# Design review: a minibinder for a BlaI/MecI/CopY family regulator

The starting design is a 90-residue helical minibinder that rests mainly on its second helix, with support from the first and third. Its target is a BlaI/MecI/CopY family transcriptional regulator from unclassified Candidatus Bathyarchaeota, possibly a single domain of that protein. All structures here are computed models, and every binding outcome is a prediction drawn from them, not a measurement.

Target sequence: MCTLKLGDKNMTLTIDTAEEGFEMVLKDYQELALRYLWRLDGEGASSRDVWMQVNEDLKGGRSISRASIINFLNDMVDEGVLSYTETTGKGGHRRIYSAKYNEAEYKQYIARTVLKNLLRDFPDATRTVLKQVE

Starting binder sequence: NQLEKDFLEILEQAYNSNFGDKKALNLEQFLADEDAELSGASDKVKSIFDQIVSKFKIAKDKKISLEKRKKLHEEMKKLISEFANELEKQ

Here is the predicted structure of the unmutated complex.
Amino acid sequence: MCTLKLGDKNMTLTIDTAEEGFEMVLKDYQELALRYLWRLDGEGASSRDVWMQVNEDLKGGRSISRASIINFLNDMVDEGVLSYTETTGKGGHRRIYSAKYNEAEYKQYIARTVLKNLLRDFPDATRTVLKQVE
Amino acid sequence: NQLEKDFLEILEQAYNSNFGDKKALNLEQFLADEDAELSGASDKVKSIFDQIVSKFKIAKDKKISLEKRKKLHEEMKKLISEFANELEKQ
């Protein structure tokens, strides 16, 4: 298993090169959450909405706690992958999340983040390898 | 009761972090999301929920004593159980 932490300004992307596709950067429930938000096409969802849909999609396997969903969504806001608007409830502010990127743009975000940081820290090696794969 | 389990889990995480910003935000969001679902609930359910919210607002204040925060913790756990039970009855 190979895990690379790549930093940008206020964002941290973790990639597991032992996995394939989105599993390199997301757990299964996290991918389901993002796919739900992408399907909403800019329409927002509360953490409870996301939690309900993810557990519906995992039916028959296991369940994901409300805390895990809320933590993930707020981590994705911190990374700049999600945005939110606020509304008011008795407990305080209720966040309504939406995806900043569609699926294709999220793939570009992953590629950009990885390559940008590799070019920053290993410029010669990264440029050499890029010539080989093109 | 799944609601009770999730509610208690989020409360415990807030307490274990000493109401650190992220965990306090998680509890706040949980409460606001549940509030949105209570429009048709009985007055008794709403009253219990209001008591939980009131105690949460006091408990997250970093200026209160540890003894008061601990007392609020026990009170909120009891209220959460009552909330879940009353909601199940309606």

Along helix 2, binder K22 forms salt bridges with target D75 and D78, while binder K23, N26 and Q29 hydrogen-bond to a polar patch of target N71, N74 and Y97. Further on, binder D33, E34 and E37 face target R48, R66 and R94. Binder D6 and I10 from helix 1 join binder F30 against target R66, and helix 3 reaches target K90 through binder D50 and V53.

Each variant is made from the baseline, the best design so far, and compared with it. All substitutions are in the binder.

## 1. D6L+K22R+F30P+A32D

If D6L+K22R+F30P+A32D is applied, binding is predicted to fall sharply. No reliable complex emerges. In the baseline, binder D6 and F30 lie against target R66, binder K22 pairs with target D75 and D78, and binder A32 meets target R94. Proline could disrupt the main binding helix, but its effect cannot be separated from the other substitutions.

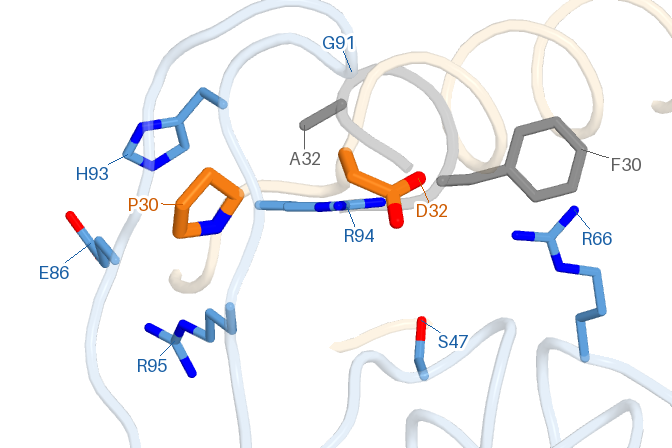
A32D and F30P near target R66, G91 and R94, with old side chains in gray, new ones in orange and target residues in blue. Dashes in these pictures mark polar contacts in a single prediction; the text counts only contacts that most of the models share.

## 2. A32S

Predicted affinity following A32S turns out much lower. Binder A32 sits against target R94, and with serine the model finds no convincing placement. Serine adds only a hydroxyl and is somewhat less favorable in a helix. The contacts do not explain so large a response.

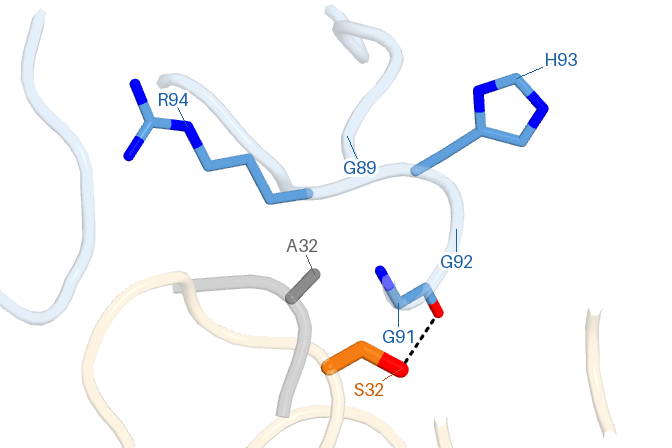
A32S beside target G91, G92 and R94.

## 3. L25G+D33E+E37A+I58E

Introducing L25G+D33E+E37A+I58E lowers the predicted affinity. Binder E33 keeps a hydrogen bond to target S47, but its salt bridge moves from target R94 to R66. Alanine at binder position 37 gives up the salt bridge with target R48. Glycine removes binder L25's faint contact with target N74 and R95, while binder position 58 stays off the interface.

Binder Q29 also loses its hydrogen bond to target N74, and binder L31 leaves target G91. The lost charge pair and a more flexible helix are both plausible costs.

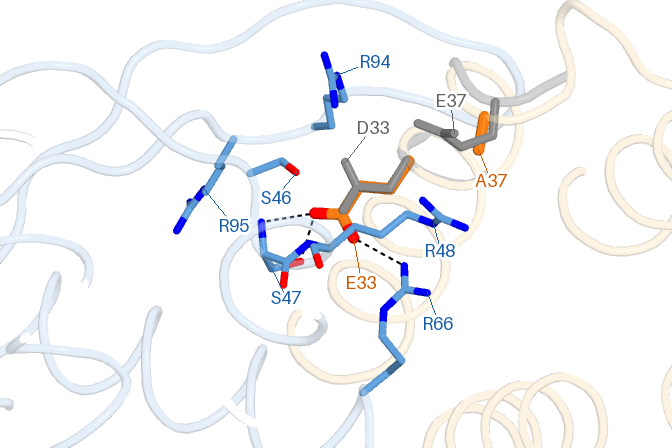
D33E and E37A near target S47, R48, R66 and R94.

## 4. D6V+K23L+E28A+E37D

With D6V+K23L+E28A+E37D, the modeled association seems to deteriorate badly. The binder's position becomes uncertain. Leucine and alanine cannot make the side-chain hydrogen bonds that binder K23 and E28 could offer target N71 and the target H93 backbone. Valine removes an acid beside target R66, and aspartate shortens the reach toward target R48. Any of these may contribute.

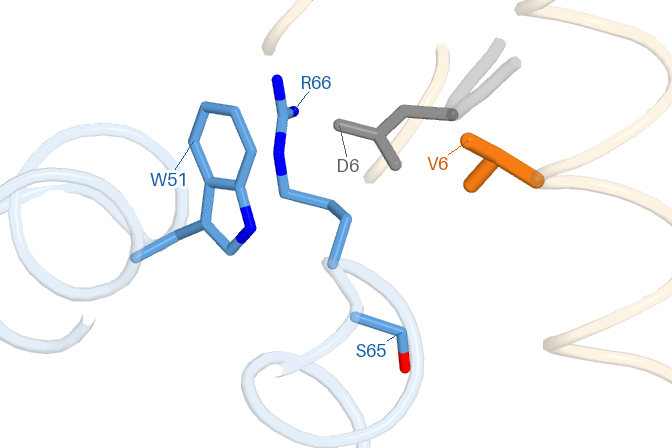
D6V near target W51, S65 and R66.

## 5. A32L+D33A+A36R+F49L

If A32L+D33A+A36R+F49L is applied, binding is expected to drop steeply. There is no dependable model of the complex. Alanine removes the carboxylate that links binder D33 to target S47 and R94. Positions 32 and 36 of the binder place extra bulk and positive charge near that same arginine, while binder F49 only grazes target K90. A poorer match around target R94 is a reasonable inference.

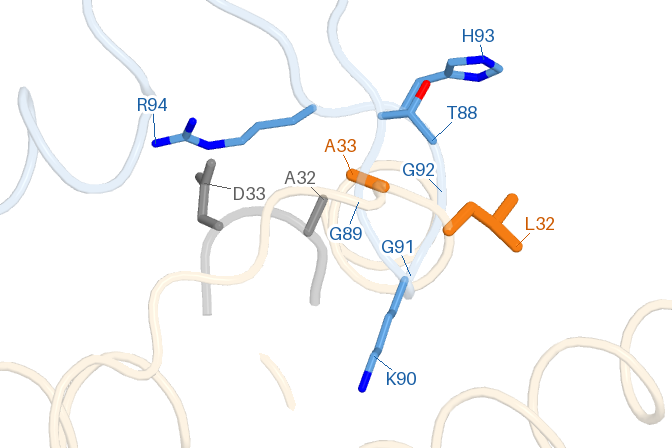
D33A and A32L, laid onto the earlier design's pose, near target K90, G91 and R94.

## 6. Q2R

Predicted affinity following Q2R turns out higher. Binder Q2, at the start of helix 1, has no lasting contact with the target. Arginine lies against target W51 and hydrogen-bonds to target N55. Its long chain and flat, charged tip suit an aromatic ring with a polar neighbor, which probably adds an anchor at the interface edge.

Binder F30 also gains contact with target I70, while binder I10 leaves target R66. This variant becomes the baseline.

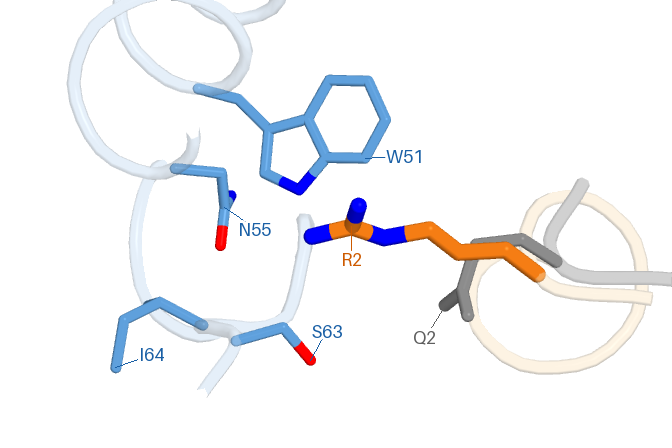
Q2R near target W51, N55 and I64.

## 7. R2L+Q13E+A32T+E37Q

Introducing R2L+Q13E+A32T+E37Q greatly reduces the predicted affinity. No trustworthy arrangement is found. Leucine cannot keep binder R2's hydrogen bond to target N55, and glutamine cannot keep binder E37's salt bridge with target R48. Threonine adds a branched side chain beside target R94, and glutamate adds charge near target A67 and N71. Their individual effects are unresolved.

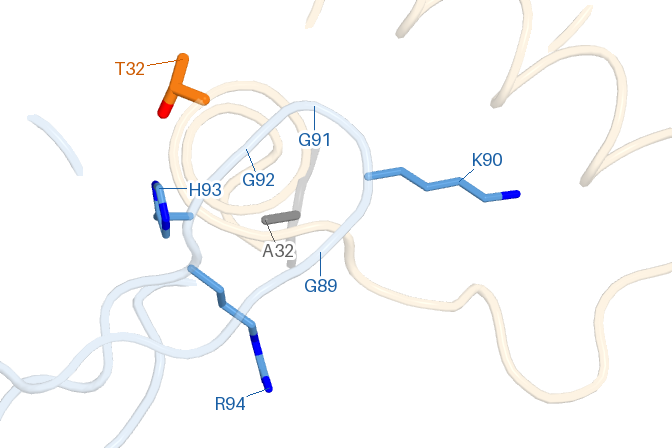
A32T, laid onto the earlier design's pose, near target G91, G92 and R94.

## 8. I10M+E28Q+F30Y+A32R

With I10M+E28Q+F30Y+A32R, the modeled association seems to weaken greatly. Binder M10 keeps target A67 and adds I70, binder Y30 keeps target R66 and I70, and binder R32 still meets target R94. Binder Q28, however, loses the glutamate's hold on target G91, G92 and the H93 backbone.

Binder Q29 trades hydrogen bonds with target N74 and Y97 for the target R95 backbone, and binder L31 leaves target G91. A looser grip on this loop and repulsion between the arginines may both matter.

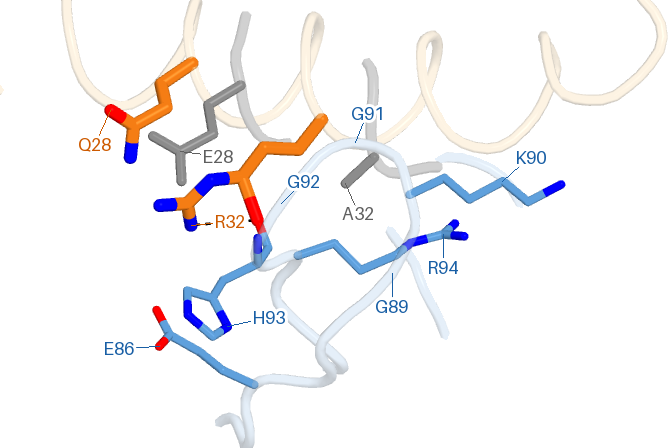
A32R and E28Q near target G91, G92, H93 and R94.

## 9. S47E

If S47E is applied, binding is predicted to stay about flat. Binder position 47, in helix 3, makes no persistent target contact as either serine or glutamate. The added charge apparently finds no partner, and the substitution is not carried forward.

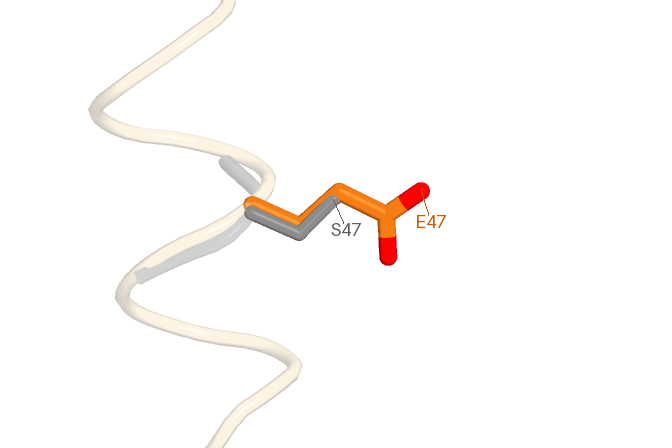
S47E in the binder, with no target residue close enough to be drawn.

## 10. I10Y

Computed affinity following I10Y turns out far lower. Binder I10 rests on the small target residue A67, and the tyrosine variant has no well-defined bound position. A large, rigid ring may not fit where the aliphatic isoleucine and methionine both make contact.

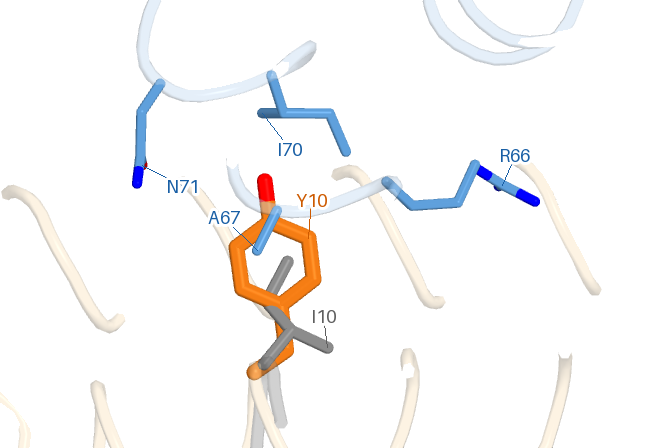
I10Y near target R66, A67, I70 and N71.

## 11. D33L

Introducing D33L sharply decreases the predicted affinity. The complex can no longer be modeled reliably. Binder D33 hydrogen-bonds to target S47 and the target R48 backbone and forms a salt bridge with target R94. Leucine has a similar branched shape but can do none of this, suggesting that the site depends on the carboxylate.

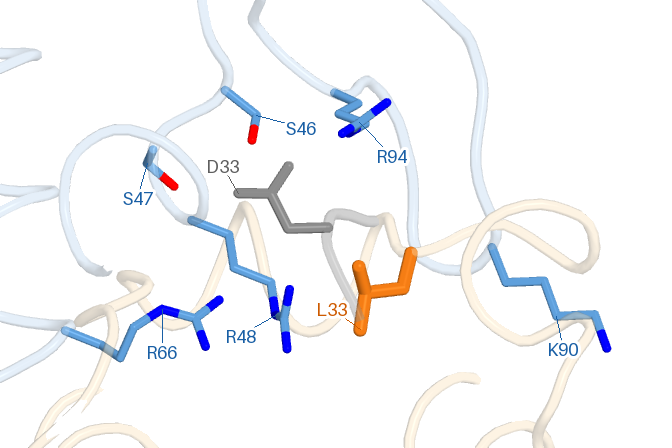
D33L, laid onto the earlier design's pose, near target S47, R48 and R94.

## 12. Q13V+Q29E+L31Y+D33H

With Q13V+Q29E+L31Y+D33H, the modeled association seems to deteriorate severely. No clear binding geometry remains. Histidine removes binder D33's negative charge, and glutamate removes the hydrogen-bond donor from binder Q29, which faces target N74 and Y97. Tyrosine adds bulk beside target G91, while valine replaces a light contact with target A67 and N71. The result fits a need for acid at binder position 33 without isolating it.

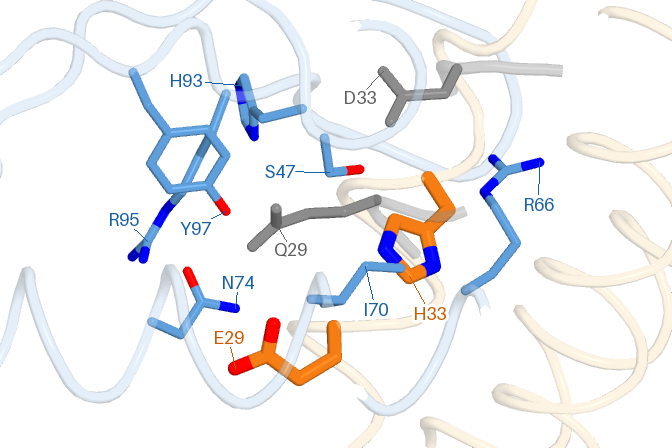
D33H and Q29E, laid onto the earlier design's pose, near target S47, N74 and Y97.

## 13. F30H

If F30H is applied, binding is expected to go down substantially. Binder F30 lies across target R66 and I70. Histidine hydrogen-bonds to the arginine but loses that packing. Binder I10 and D33 also gain contacts with target R66, yet these do not compensate. The larger, nonpolar ring is probably worth more here than added polar contacts.

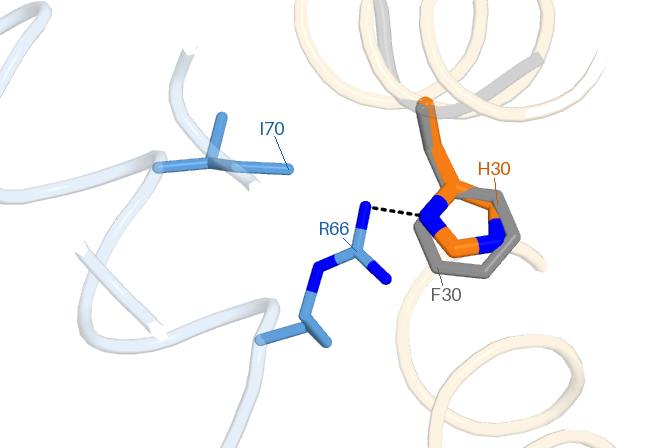
F30H beside target R66 and I70.

## 14. D33F

Predicted affinity following D33F turns out much lower. The model again fails to settle on a complex. Phenylalanine could in principle stack with target R48 or R94, but it cannot replace the aspartate's hydrogen bonds or charge. Together with D33L, this suggests that hydrophobic bulk does not suit the site.

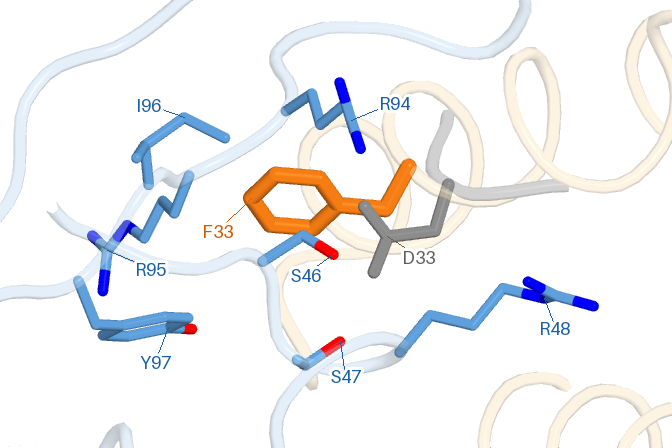
D33F, laid onto the earlier design's pose, near target S47, R48 and R94.

## 15. E9H+Q13Y+F30Q+A32Q

Introducing E9H+Q13Y+F30Q+A32Q greatly lowers the predicted affinity. The placement is unreliable. Histidine replaces binder E9, which hydrogen-bonds to target S65 and touches A67, and binder positions 13 and 32 both grow. Glutamine removes binder F30's ring from target R66 and I70. That echoes F30H, although the other substitutions may share responsibility.

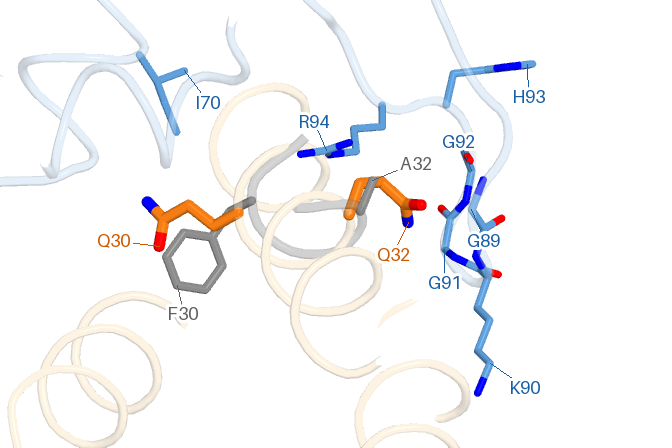
A32Q and F30Q near target I70, G91 and R94.

## 16. F49L

With F49L, the modeled association seems to suffer badly. Binder F49 rests against target K90 in this baseline, and leucine yields no credible complex. That peripheral contact hardly explains the size of the loss. The ring may also help hold helix 3 within the binder's fold.

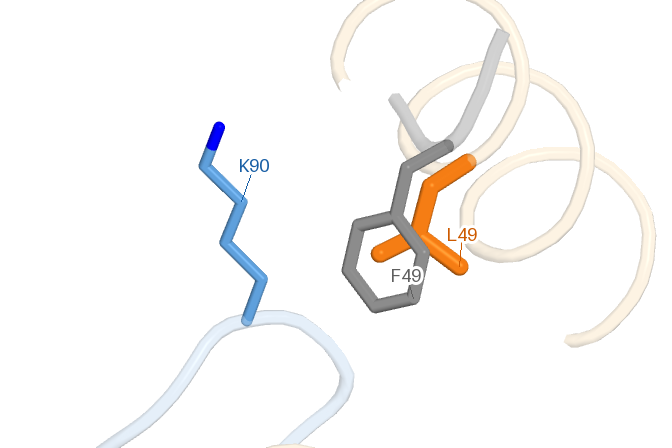
F49L, laid onto the earlier design's pose, beside target K90.

## 17. N18G+L25I+A32S+F83Y

If N18G+L25I+A32S+F83Y is applied, binding is predicted to go up. Binder S32 keeps contact with target R94 and adds G91, which binder L31 releases. Binder I25 only brushes target N74 and R95, whereas leucine sits firmly against the latter. Binder positions 18, in a loop, and 83, in helix 4, remain off the interface.

Binder I10 and Q29 both gain contact with target I70. Binder Q29 also exchanges its hydrogen bonds with target N74 and Y97 for the target H93 backbone. No single substitution can take the credit. A32S alone fares far worse in the starting design, so its effect likely depends on the surrounding sequence. All four are carried forward.

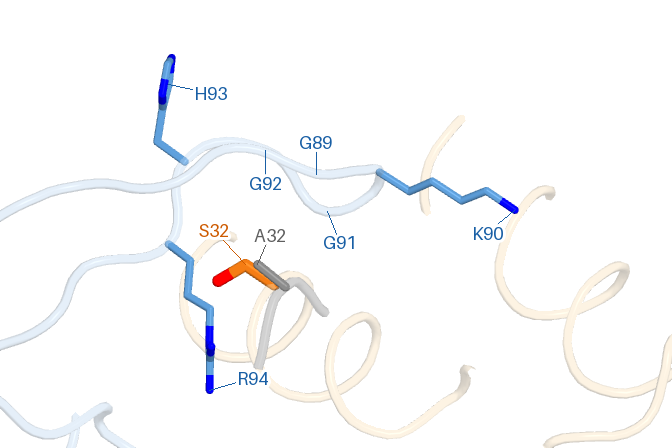
A32S beside target G91, G92 and R94.

## The resulting design

The best design is variant 17, carrying Q2R+N18G+L25I+A32S+F83Y. It is predicted to bind far better than the start, and its interface is modeled with confidence.

Final binder sequence: NRLEKDFLEILEQAYNSGFGDKKAINLEQFLSDEDAELSGASDKVKSIFDQIVSKFKIAKDKKISLEKRKKLHEEMKKLISEYANELEKQ

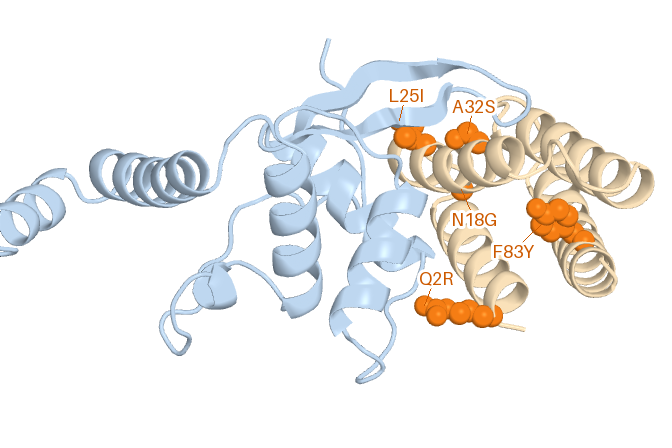
The whole final complex, with the target in pale blue, the binder in pale orange and side chains that differ from the start as orange spheres.

## What this target wants from a binder

The predictions favor an acidic stretch on helix 2 facing the target's arginines. Aspartate at binder position 33 has the strongest support, bridging target S47, R48 and R94, where leucine and phenylalanine each fare far worse. Binder E34 and E37 pair with target R66 and R48, and binder D35 and D50 hold target K90. Binder K22 supplies the opposite charge for target D75 and D78, with binder Q13, K23, N26, E28 and Q29 providing hydrogen bonds. These supporting roles rest on modeled contacts rather than single substitutions.

Around target R66, A67 and I70, the models favor nonpolar packing from binder F30 and I10. They also favor arginine at binder position 2, against target W51 and N55, and retaining binder F49. Binder position 32 appears best kept small, with serine succeeding only alongside other changes.

The changes to avoid, on these predictions, are removing the acid at binder position 33, a polar replacement at 30, tyrosine at 10 and leucine at 49. Large side chains at binder position 32 also warrant caution, although they are tested only in combinations.